The target is Cas2, a CRISPR-associated endoribonuclease from Ferroacidibacillus organovorans. The site is a mostly helical surface where a stretch rich in lysine and arginine lies beside several hydrophobic side chains.

Target sequence: MAIGRSFYLICYDIRDQKRWRKCHKLLKSYGAPLQYSIFQCHLSKTTMSKLRWELSVIFAEEDSLLIAPIHDADVNRIVQWNVKNIIEKKEDRFKLF

The binder is an antibody Fv, which starts as: VH: DVQLKQSGSSLVQPSQSLSVTCTVSGFSLTGYRVHWVRQSPGKGLEWLGVIYIAGNADYNAAFISRLSITKDNSKSQVFFKMNSLQARDTAIYYCARERFDLDADDEIDYWGQGTSVTVSS VL: DIQVTQTPSSLSASLGGKVTITCKTSQDVYNFLAWYQHKPGKGPRLLIHYASTLQPGIPSRFSGSGSGRDYSFSISNLEPEDIATYYCLQDFPSDTFGGGTKLEIK

Folding the sequences together gives this model.
């Protein structure tokens, strides 16, 4: 079992310019944008918990957030077209034993 | 009591690499971002890149092929490396902290003293 | 990439006078533009962020305004310590400095 990082898609809709900029800059510390309000992140559970806390400080009640964990096998099946920061495919590490 | 202290001035031969260390105090690299900016005679201030809390970095597109920014949180140090220097890279190089307060505005607020780099021709 | 055009590149003014510096951006930057003062031998000093918000401890004779693609920075009641080079920084979605304005006081 691989211990550590999981792949996450983070999608948000923020109604205020300053909060939007703050969220975008925060997420740049953890991952890379795929679209204007969609990020990819490869994070441990501990780091994701920290990020979720930080996002909760930024967000207002009118804002929305989706955090989707993606299994490695399903990451390899993501279809990409004109993606600013291409999602790298995962290797099956257990095949090596 | 926030400080960013940079390693000293350099004379560099063409095609050689520049390494600058920015040692920070009064804040933690686990909570703040650090930017690199240079001032050159021909272009004034030019943004070069940033290292984020998690250790990932973004770079100015003009420099991405030859620039690396890394850090060591336990040593409170940020490392700037630029390869393949030419005469046009003669400049003063700065590290700078981006103030991060989750419920207030962000801005680059504290700057290092600068590192003067001369590339001989 | 966002282009930032700062004008003028230099200016000279009298003590007690007023100067205005402009930065134009190639696209709307939603007031995410800051103004810095840079003196030789020191790191840049942040004066104004979010187009018009004065930093704590900065005298009120410094001001900023603008929106969209057009931003202005003014210094009134010019003092000898205002001799410096001034820069705008567009800091969202990317980071781009203007070309700078060298201010001299005659």
């Amino acid at each position: 079992m691989a211990i550590g990082r999981s792949f996450y898609l983070i999608c948000y809709d923020i109604r205020d310019q300053k909060r939007w900029r703050k969220c975008h800059k925060l997420l740049k510390s953890y991952g890379a944008p795929l679209q204007y309000s969609i990020f990819q992140c490869h994070l441990s559970k501990t780091t994701m918990s920290k990020l979720r806390w930080e996002l909760s400080v930024i967000f207002a009640e009118e804002d929305s957030l989706l955090i989707a964990p993606i299994h490695d096998a399903d990451v390899n099946r993501i279809v990409q077209w004109n993606v600013k920061n291409i999602i790298e495919k995962k290797e099956d590490r257990f095949k090596l034993f | 009591d926030v400080q960013l202290k940079q390693s000293g001035s350099s004379l560099v031969q063409p095609s050689q690499s520049l390494s600058v260390t920015c040692t920070v105090s009064g804040f933690s690299l686990t909570g703040y971002r650090v930017h690199w900016v240079r001032q050159s005679p021909g272009k004034g201030l030019e943004w070069l890149g940033v290292i984020y809390i998690a250790g990932n970095a973004d770079y100015n597109a003009a420099f991405i092929s030859r620039l690396s920014i890394t850090k060591d949180n336990s040593k409170s140090q940020v490392f700037f490396k630029m390869n393949s220097l030419q005469a046009r890279d003669t400049a003063i190089y700065y590290c700078a902290r981006e103030r991060f307060d989750l419920d207030a505005d962000d801005e680059i607020d504290y700057w290092g003293q600068g590192t003067s780099v001369t590339v001989s021709s | 990439d966002i282009q930032v055009t700062q004008t003028p590149s230099s200016l000279s003014a009298s003590l007690g006078g007023k100067v205005t510096i402009t930065c134009k951006t190639s696209q709307d930057v939603y007031n995410f533009l800051a103004w810095y003062q840079h003196k030789p031998g020191k790191g840049p000093r942040l004066l104004i962020h979010y187009a018009s918000t004065l930093q704590p401890g900065i005298p009120s004779r410094f001001s900023g305004s603008g929106s969209g693609r057009d931003y202005s920075f003014s210094i009134s009641n010019l003092e000898p310590e205002d001799i410096a080079t001034y820069y705008c920084l567009q800091d969202f979605p990317s980071d781009t400095f203007g070309g700078g304005t060298k201010l001299e006081i005659k």

All structures and binding effects described here are computed predictions, and none has been measured in a laboratory. Numbering is sequential along each chain. Binder residues carry a VH or VL label, and unlabeled residues belong to the target. Each trial starts from the best design so far, called the reference, and is compared with it.

Trial 1 puts tryptophan in place of VH Tyr52, aspartate in place of VL Phe32 and threonine in place of VL Asp91, and is predicted to weaken binding greatly. In the reference, the tyrosine rests against Lys28 and Ser29, the phenylalanine covers Gln17, Lys18 and Arg21, and the aspartate forms a salt bridge with Arg21. The variant cannot be placed reliably on the target. Disrupted packing and a lost charge pair are both plausible causes.

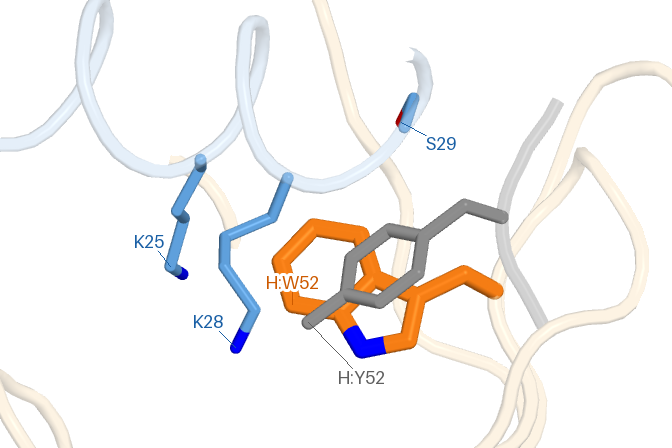
Tryptophan in place of VH Tyr52 near Lys25, Lys28 and Ser29, with the old side chain gray, the new one orange and target residues blue. Throughout, dashed lines are the polar contacts of just the one model drawn; some don't hold up in repeat predictions, and the text doesn't count them.

Trial 2, with glutamine in place of both VH Asp58 and VL Tyr50 and asparagine in place of VH Phe100, is disfavored by the calculation. The aspartate pairs with Lys28, the tyrosine lies against Lys18, and the phenylalanine meets Lys22 and Leu26. Neutral amides probably replace neither the charge nor the broad rings, although the variant's position is too uncertain to show this.

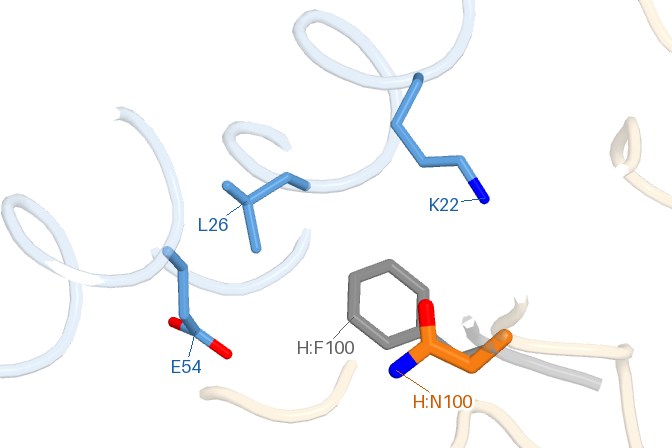
Asparagine in place of VH Phe100, overlaid on the reference pose, with Lys22, Leu26 and Glu54.

In trial 3, glutamate in place of VH Asp101 leaves predicted binding about the same. Either residue at this CDR-H3 position makes a backbone hydrogen bond to Lys22, so side-chain length appears to matter little.

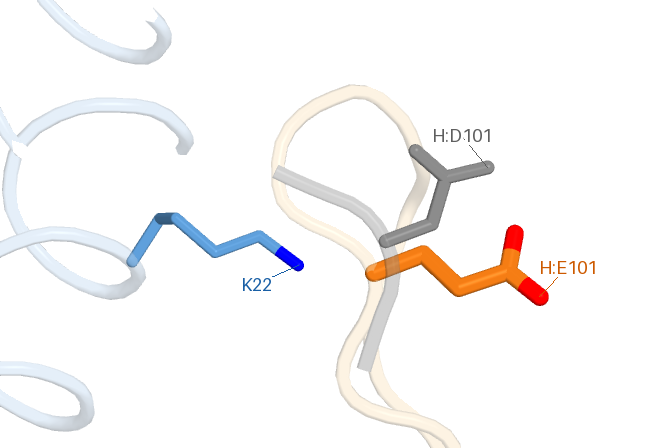
Glutamate in place of VH Asp101, beside Lys22.

Trial 4 combines tyrosine in place of VH Glu98, aspartate in place of VH Ala104 and glutamate in place of VL Asp91. The calculation strongly disfavors it. The original residues supply, respectively, a salt bridge to Lys25, a backbone hydrogen bond to Lys22 and a salt bridge to Arg21. Removing one acid and lengthening another may upset both charge pairs, but no dependable model of the complex emerges.

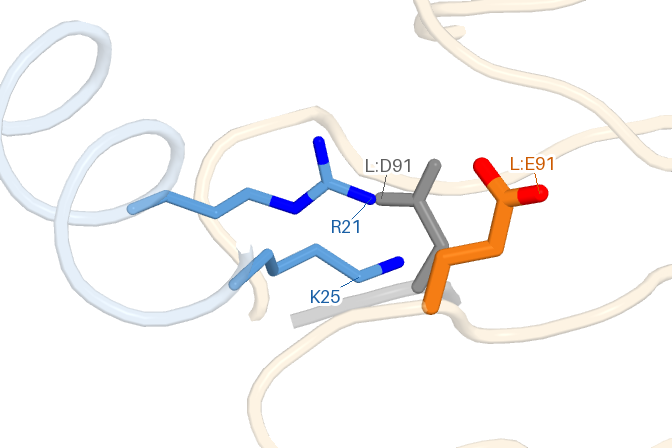
Glutamate in place of VL Asp91, with Arg21 and Lys25.

Tryptophan in place of VL Phe92 makes little computed difference in trial 5. The larger CDR-L3 ring keeps Trp20 and Arg21 and trades His24 for Gln17, while VL Asp91 gains a backbone hydrogen bond to Arg21. These shifts seem to balance out.

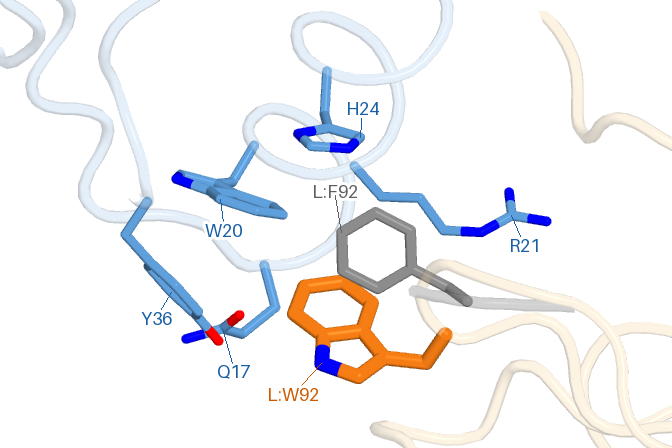
Tryptophan in place of VL Phe92, with Gln17, Trp20, Arg21, His24 and Tyr36.

Trial 6 puts aspartate in place of VL Tyr30, phenylalanine in place of VL Tyr50 and glycine in place of VL Asp91, and is predicted to impair binding severely. In the reference, the first tyrosine grazes Gln17 and the second leans on Lys18; the new contacts cannot be assigned with confidence. As in trials 1 and 4, the acid paired with Arg21 is replaced, which makes it a suspect, though never an isolated one.

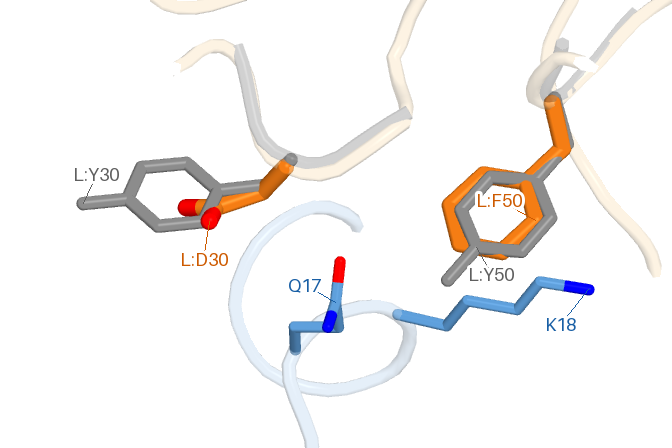
Phenylalanine in place of VL Tyr50 and aspartate in place of VL Tyr30, with Gln17 and Lys18.

With isoleucine in place of VH Thr30, trial 7 is essentially neutral in the calculation. This CDR-H1 position, previously without a lasting contact, gains a backbone hydrogen bond to Lys50, and VH Arg33 gains a hydrogen bond to the Lys25 backbone. The contacts do not explain why no benefit follows. The starting design remains the reference.

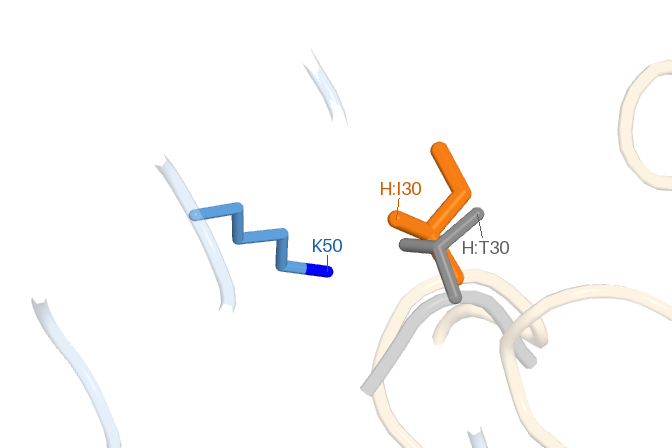
Isoleucine in place of VH Thr30, near Lys50.

In trial 8, phenylalanine in place of VH Arg33 is predicted to strengthen binding. The CDR-H1 arginine only brushes Lys25 and Ser29, whereas the ring settles against Lys25, and VH Glu98 adds a salt bridge to Arg21. Lysine carries its charge at the end of a hydrocarbon stem. A ring can cover that stem, and removing arginine probably also eases repulsion from this positive surface. This design becomes the reference.

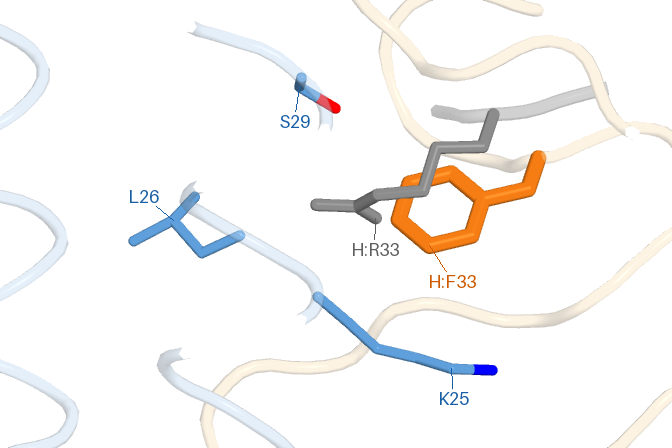
Phenylalanine in place of VH Arg33, with Lys25, Leu26 and Ser29.

Trial 9, isoleucine in place of VL Pro93, is favored by the calculation. The proline has no consistent partner, but isoleucine reaches from CDR-L3 to the rings of Trp20 and His24. Elsewhere, VH Leu102 picks up Trp53, and backbone hydrogen bonds form with Ser29 and Arg21. The bridge from VH Glu98 to Arg21 disappears, along with some packing at Gln17 and Lys18. The added hydrophobic contact likely outweighs those losses, and the change is carried forward.

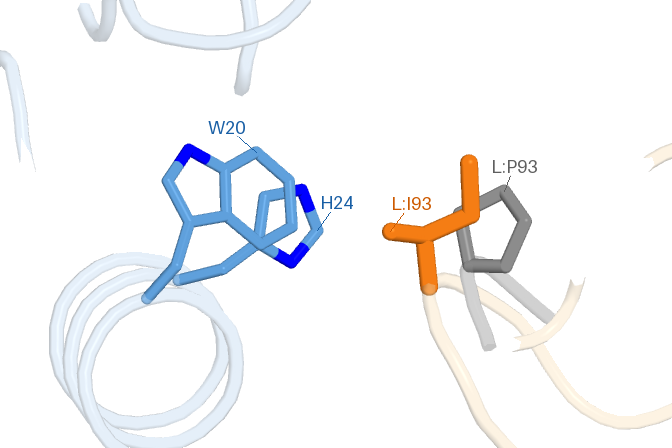
Isoleucine in place of VL Pro93, with Trp20 and His24.

Trial 10 brings threonine in place of VH Phe100, isoleucine in place of VH Leu102 and glutamate in place of VL Asp91. Together they are predicted to weaken binding. Where phenylalanine spans Lys22, Lys25 and Leu26, threonine hardly reaches Lys22. Isoleucine keeps Glu54, Val57 and Ile58 but loses Trp53, and glutamate keeps the backbone bond to Arg21 without the salt bridge. Any of these losses could contribute, and new contacts elsewhere with Lys28 and Tyr36 apparently do not compensate.

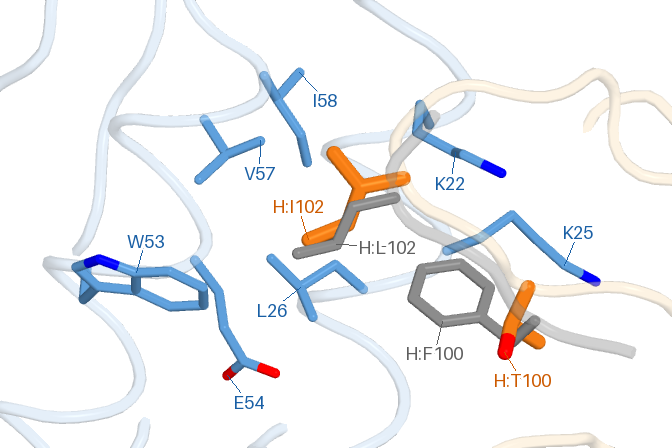
Isoleucine in place of VH Leu102 and threonine in place of VH Phe100, with Lys22, Lys25, Leu26, Trp53, Glu54, Val57 and Ile58.

Aspartate in place of VH Tyr52 leaves predicted binding roughly level in trial 11. The shorter CDR-H2 residue keeps Ser29 but loses Lys28, and VH Asn56 gives up contacts with both. A negative charge near the target's lysines may offset the lost packing.

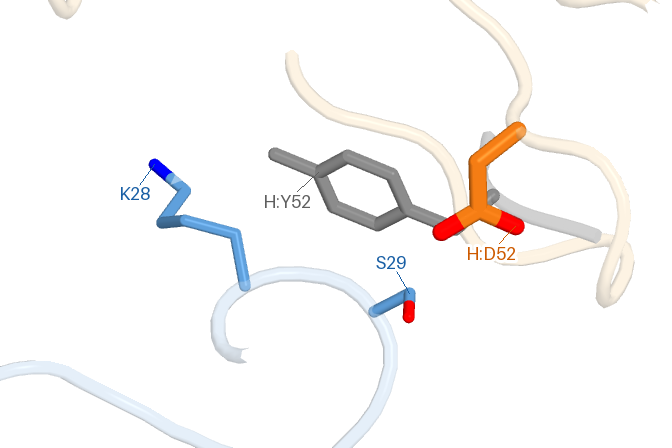
Aspartate in place of VH Tyr52, with Lys28 and Ser29.

Trial 12 puts glutamate in place of VH Ala104, with no clear computed effect. The backbone hydrogen bond to Lys22 persists, and the added acid finds no partner.

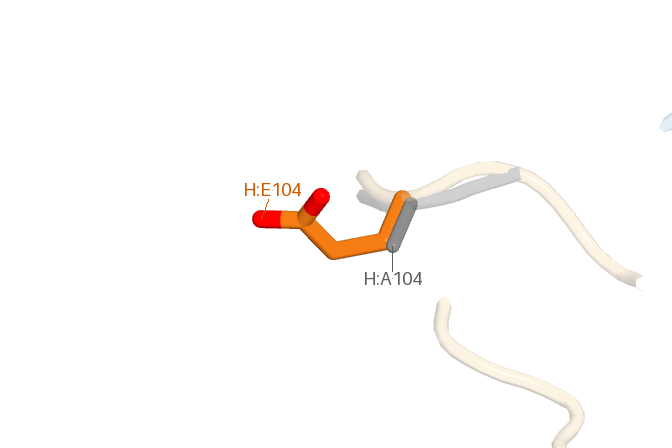
Glutamate in place of VH Ala104, with no target residue close enough to draw.

Trial 13 has leucine in place of VH Ala54, aspartate in place of VH Phe100 and proline in place of VL Ile93, and is predicted to impair binding. Leucine lies against Ser29 and Tyr30, where alanine only skims Ser29. However, aspartate loses the ring's contacts with Lys22, Lys25 and Leu26, and the restored proline lets go of Trp20 and His24. Trial 9 suggests that the proline accounts for at least part of the cost.

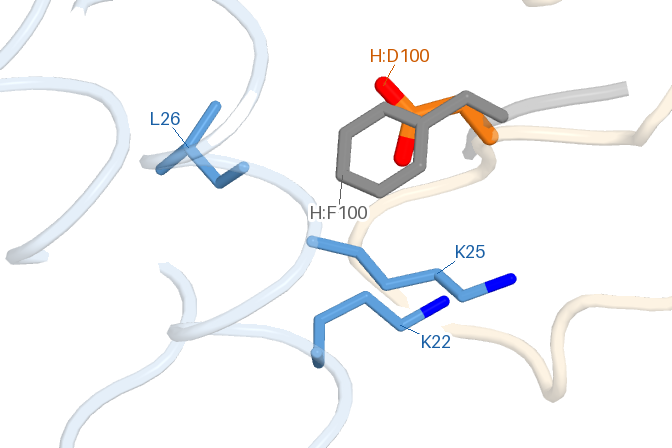
Aspartate in place of VH Phe100, with Lys22, Lys25 and Leu26.

In trial 14, aspartate in place of VL Phe92 is neither favored nor disfavored by the calculation. Packing against Trp20 and Arg21 goes, while the backbone hydrogen bond to Arg21 stays. Together with trial 5, this suggests a tolerant position.

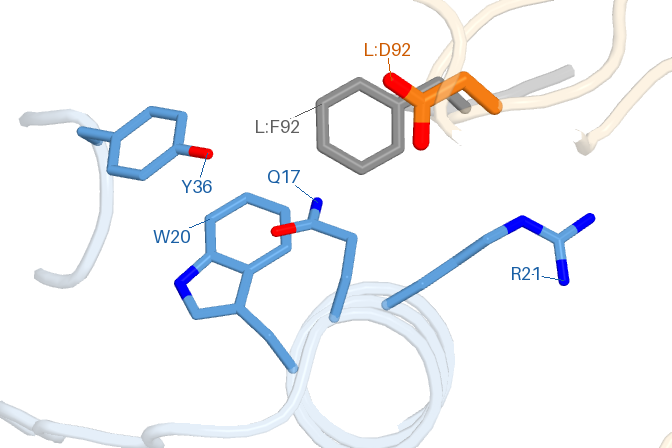
Aspartate in place of VL Phe92, with Gln17, Trp20, Arg21 and Tyr36.

Trial 15 has leucine in place of VH Ala54, arginine in place of VH Asp103 and valine in place of VH Glu107, and is predicted to improve binding. Leucine again reaches Ser29 and Tyr30. Neither of the original CDR-H3 acids holds a stable contact; the new arginine rests against Val57, while the valine remains unengaged. Extra packing is a plausible explanation, but no single change can take the credit. All three enter the reference.

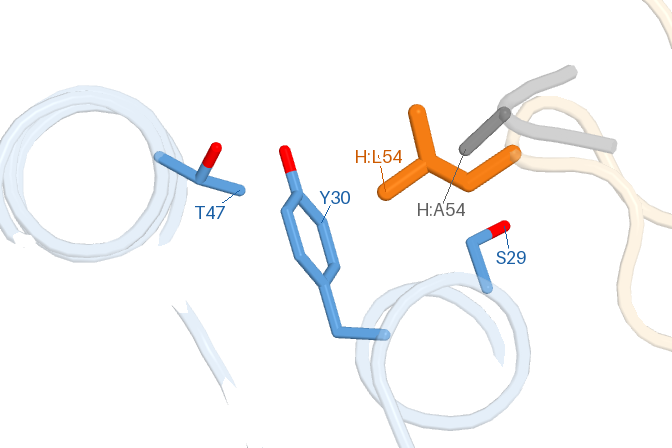
Leucine in place of VH Ala54, with Ser29, Tyr30 and Thr47.

Serine in place of VH Gly31 leaves the prediction about where it stands in trial 16. Neither residue engages the target steadily. VH Asp106 loses its salt bridge to Lys25, at no evident cost.

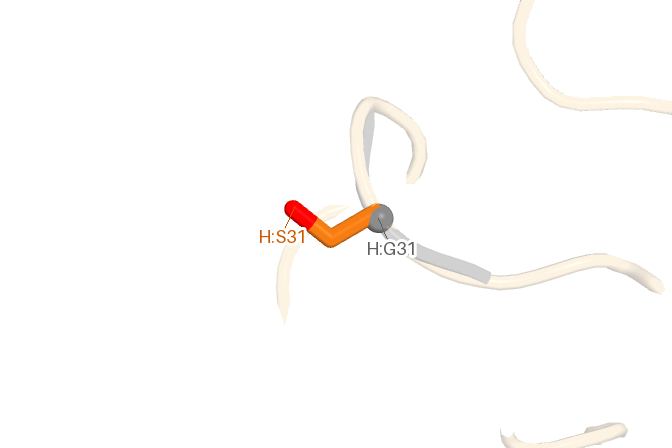
Serine in place of VH Gly31, with no target residue near enough to show.

Trial 17 puts glutamate in place of VH Ala104 on the current reference, and predicted binding is essentially unchanged. As in trial 12, the bond to Lys22 runs through the backbone and survives the swap.

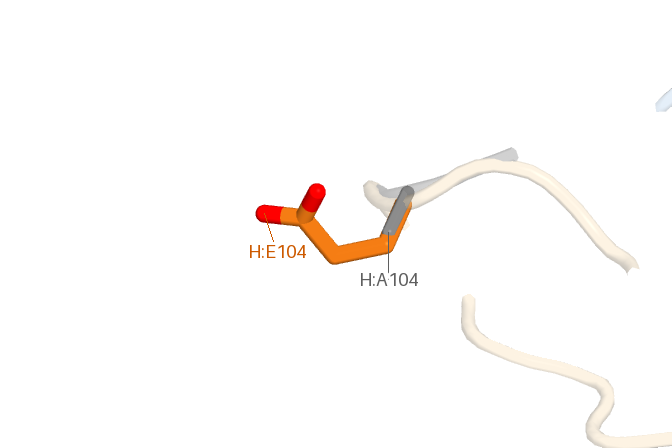
Glutamate in place of VH Ala104, with no target residue within drawing range.

The best design is the one from trial 15, predicted to bind far better than the start. It carries phenylalanine in place of VH Arg33, leucine in place of VH Ala54, arginine in place of VH Asp103, valine in place of VH Glu107 and isoleucine in place of VL Pro93.

Final sequence: VH: DVQLKQSGSSLVQPSQSLSVTCTVSGFSLTGYFVHWVRQSPGKGLEWLGVIYILGNADYNAAFISRLSITKDNSKSQVFFKMNSLQARDTAIYYCARERFDLRADDVIDYWGQGTSVTVSS VL: DIQVTQTPSSLSASLGGKVTITCKTSQDVYNFLAWYQHKPGKGPRLLIHYASTLQPGIPSRFSGSGSGRDYSFSISNLEPEDIATYYCLQDFISDTFGGGTKLEIK

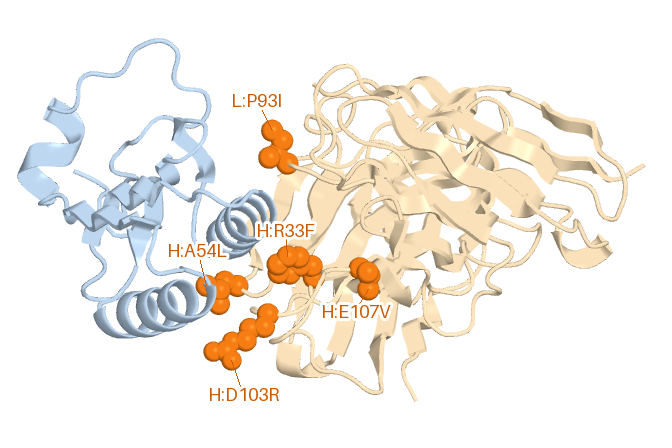
The final complex, with the target pale blue, the binder pale orange and side chains that differ from the start as orange spheres.

Against this target, the predictions favor acids positioned to meet particular positive charges: VH Asp58 at Lys28, VH Glu98 at Lys25, VH Asp105 at Lys18, VL Asp91 at Arg21, and VH Asp106 among Arg21, Lys22 and Lys25. They also favor aromatic rings along those basic side chains, as with VH Phe33, VH Phe100, VL Phe32 and VL Tyr50. Aliphatic residues suit the surrounding patches, with VL Ile93 on Trp20 and His24, VH Leu102 on Val57 and Ile58, and possibly VH Leu54 on Tyr30. The clearest evidence is for VH Phe33 and VL Ile93, each introduced alone.

The predictions argue against arginine at VH position 33 and proline at VL position 93. Replacing VL Asp91 or putting a small polar residue in place of VH Phe100 also looks costly, though both are seen only alongside other changes. Extra negative charge alone brings no computed gain: even on this positive surface, an acid seems to need a partner within reach.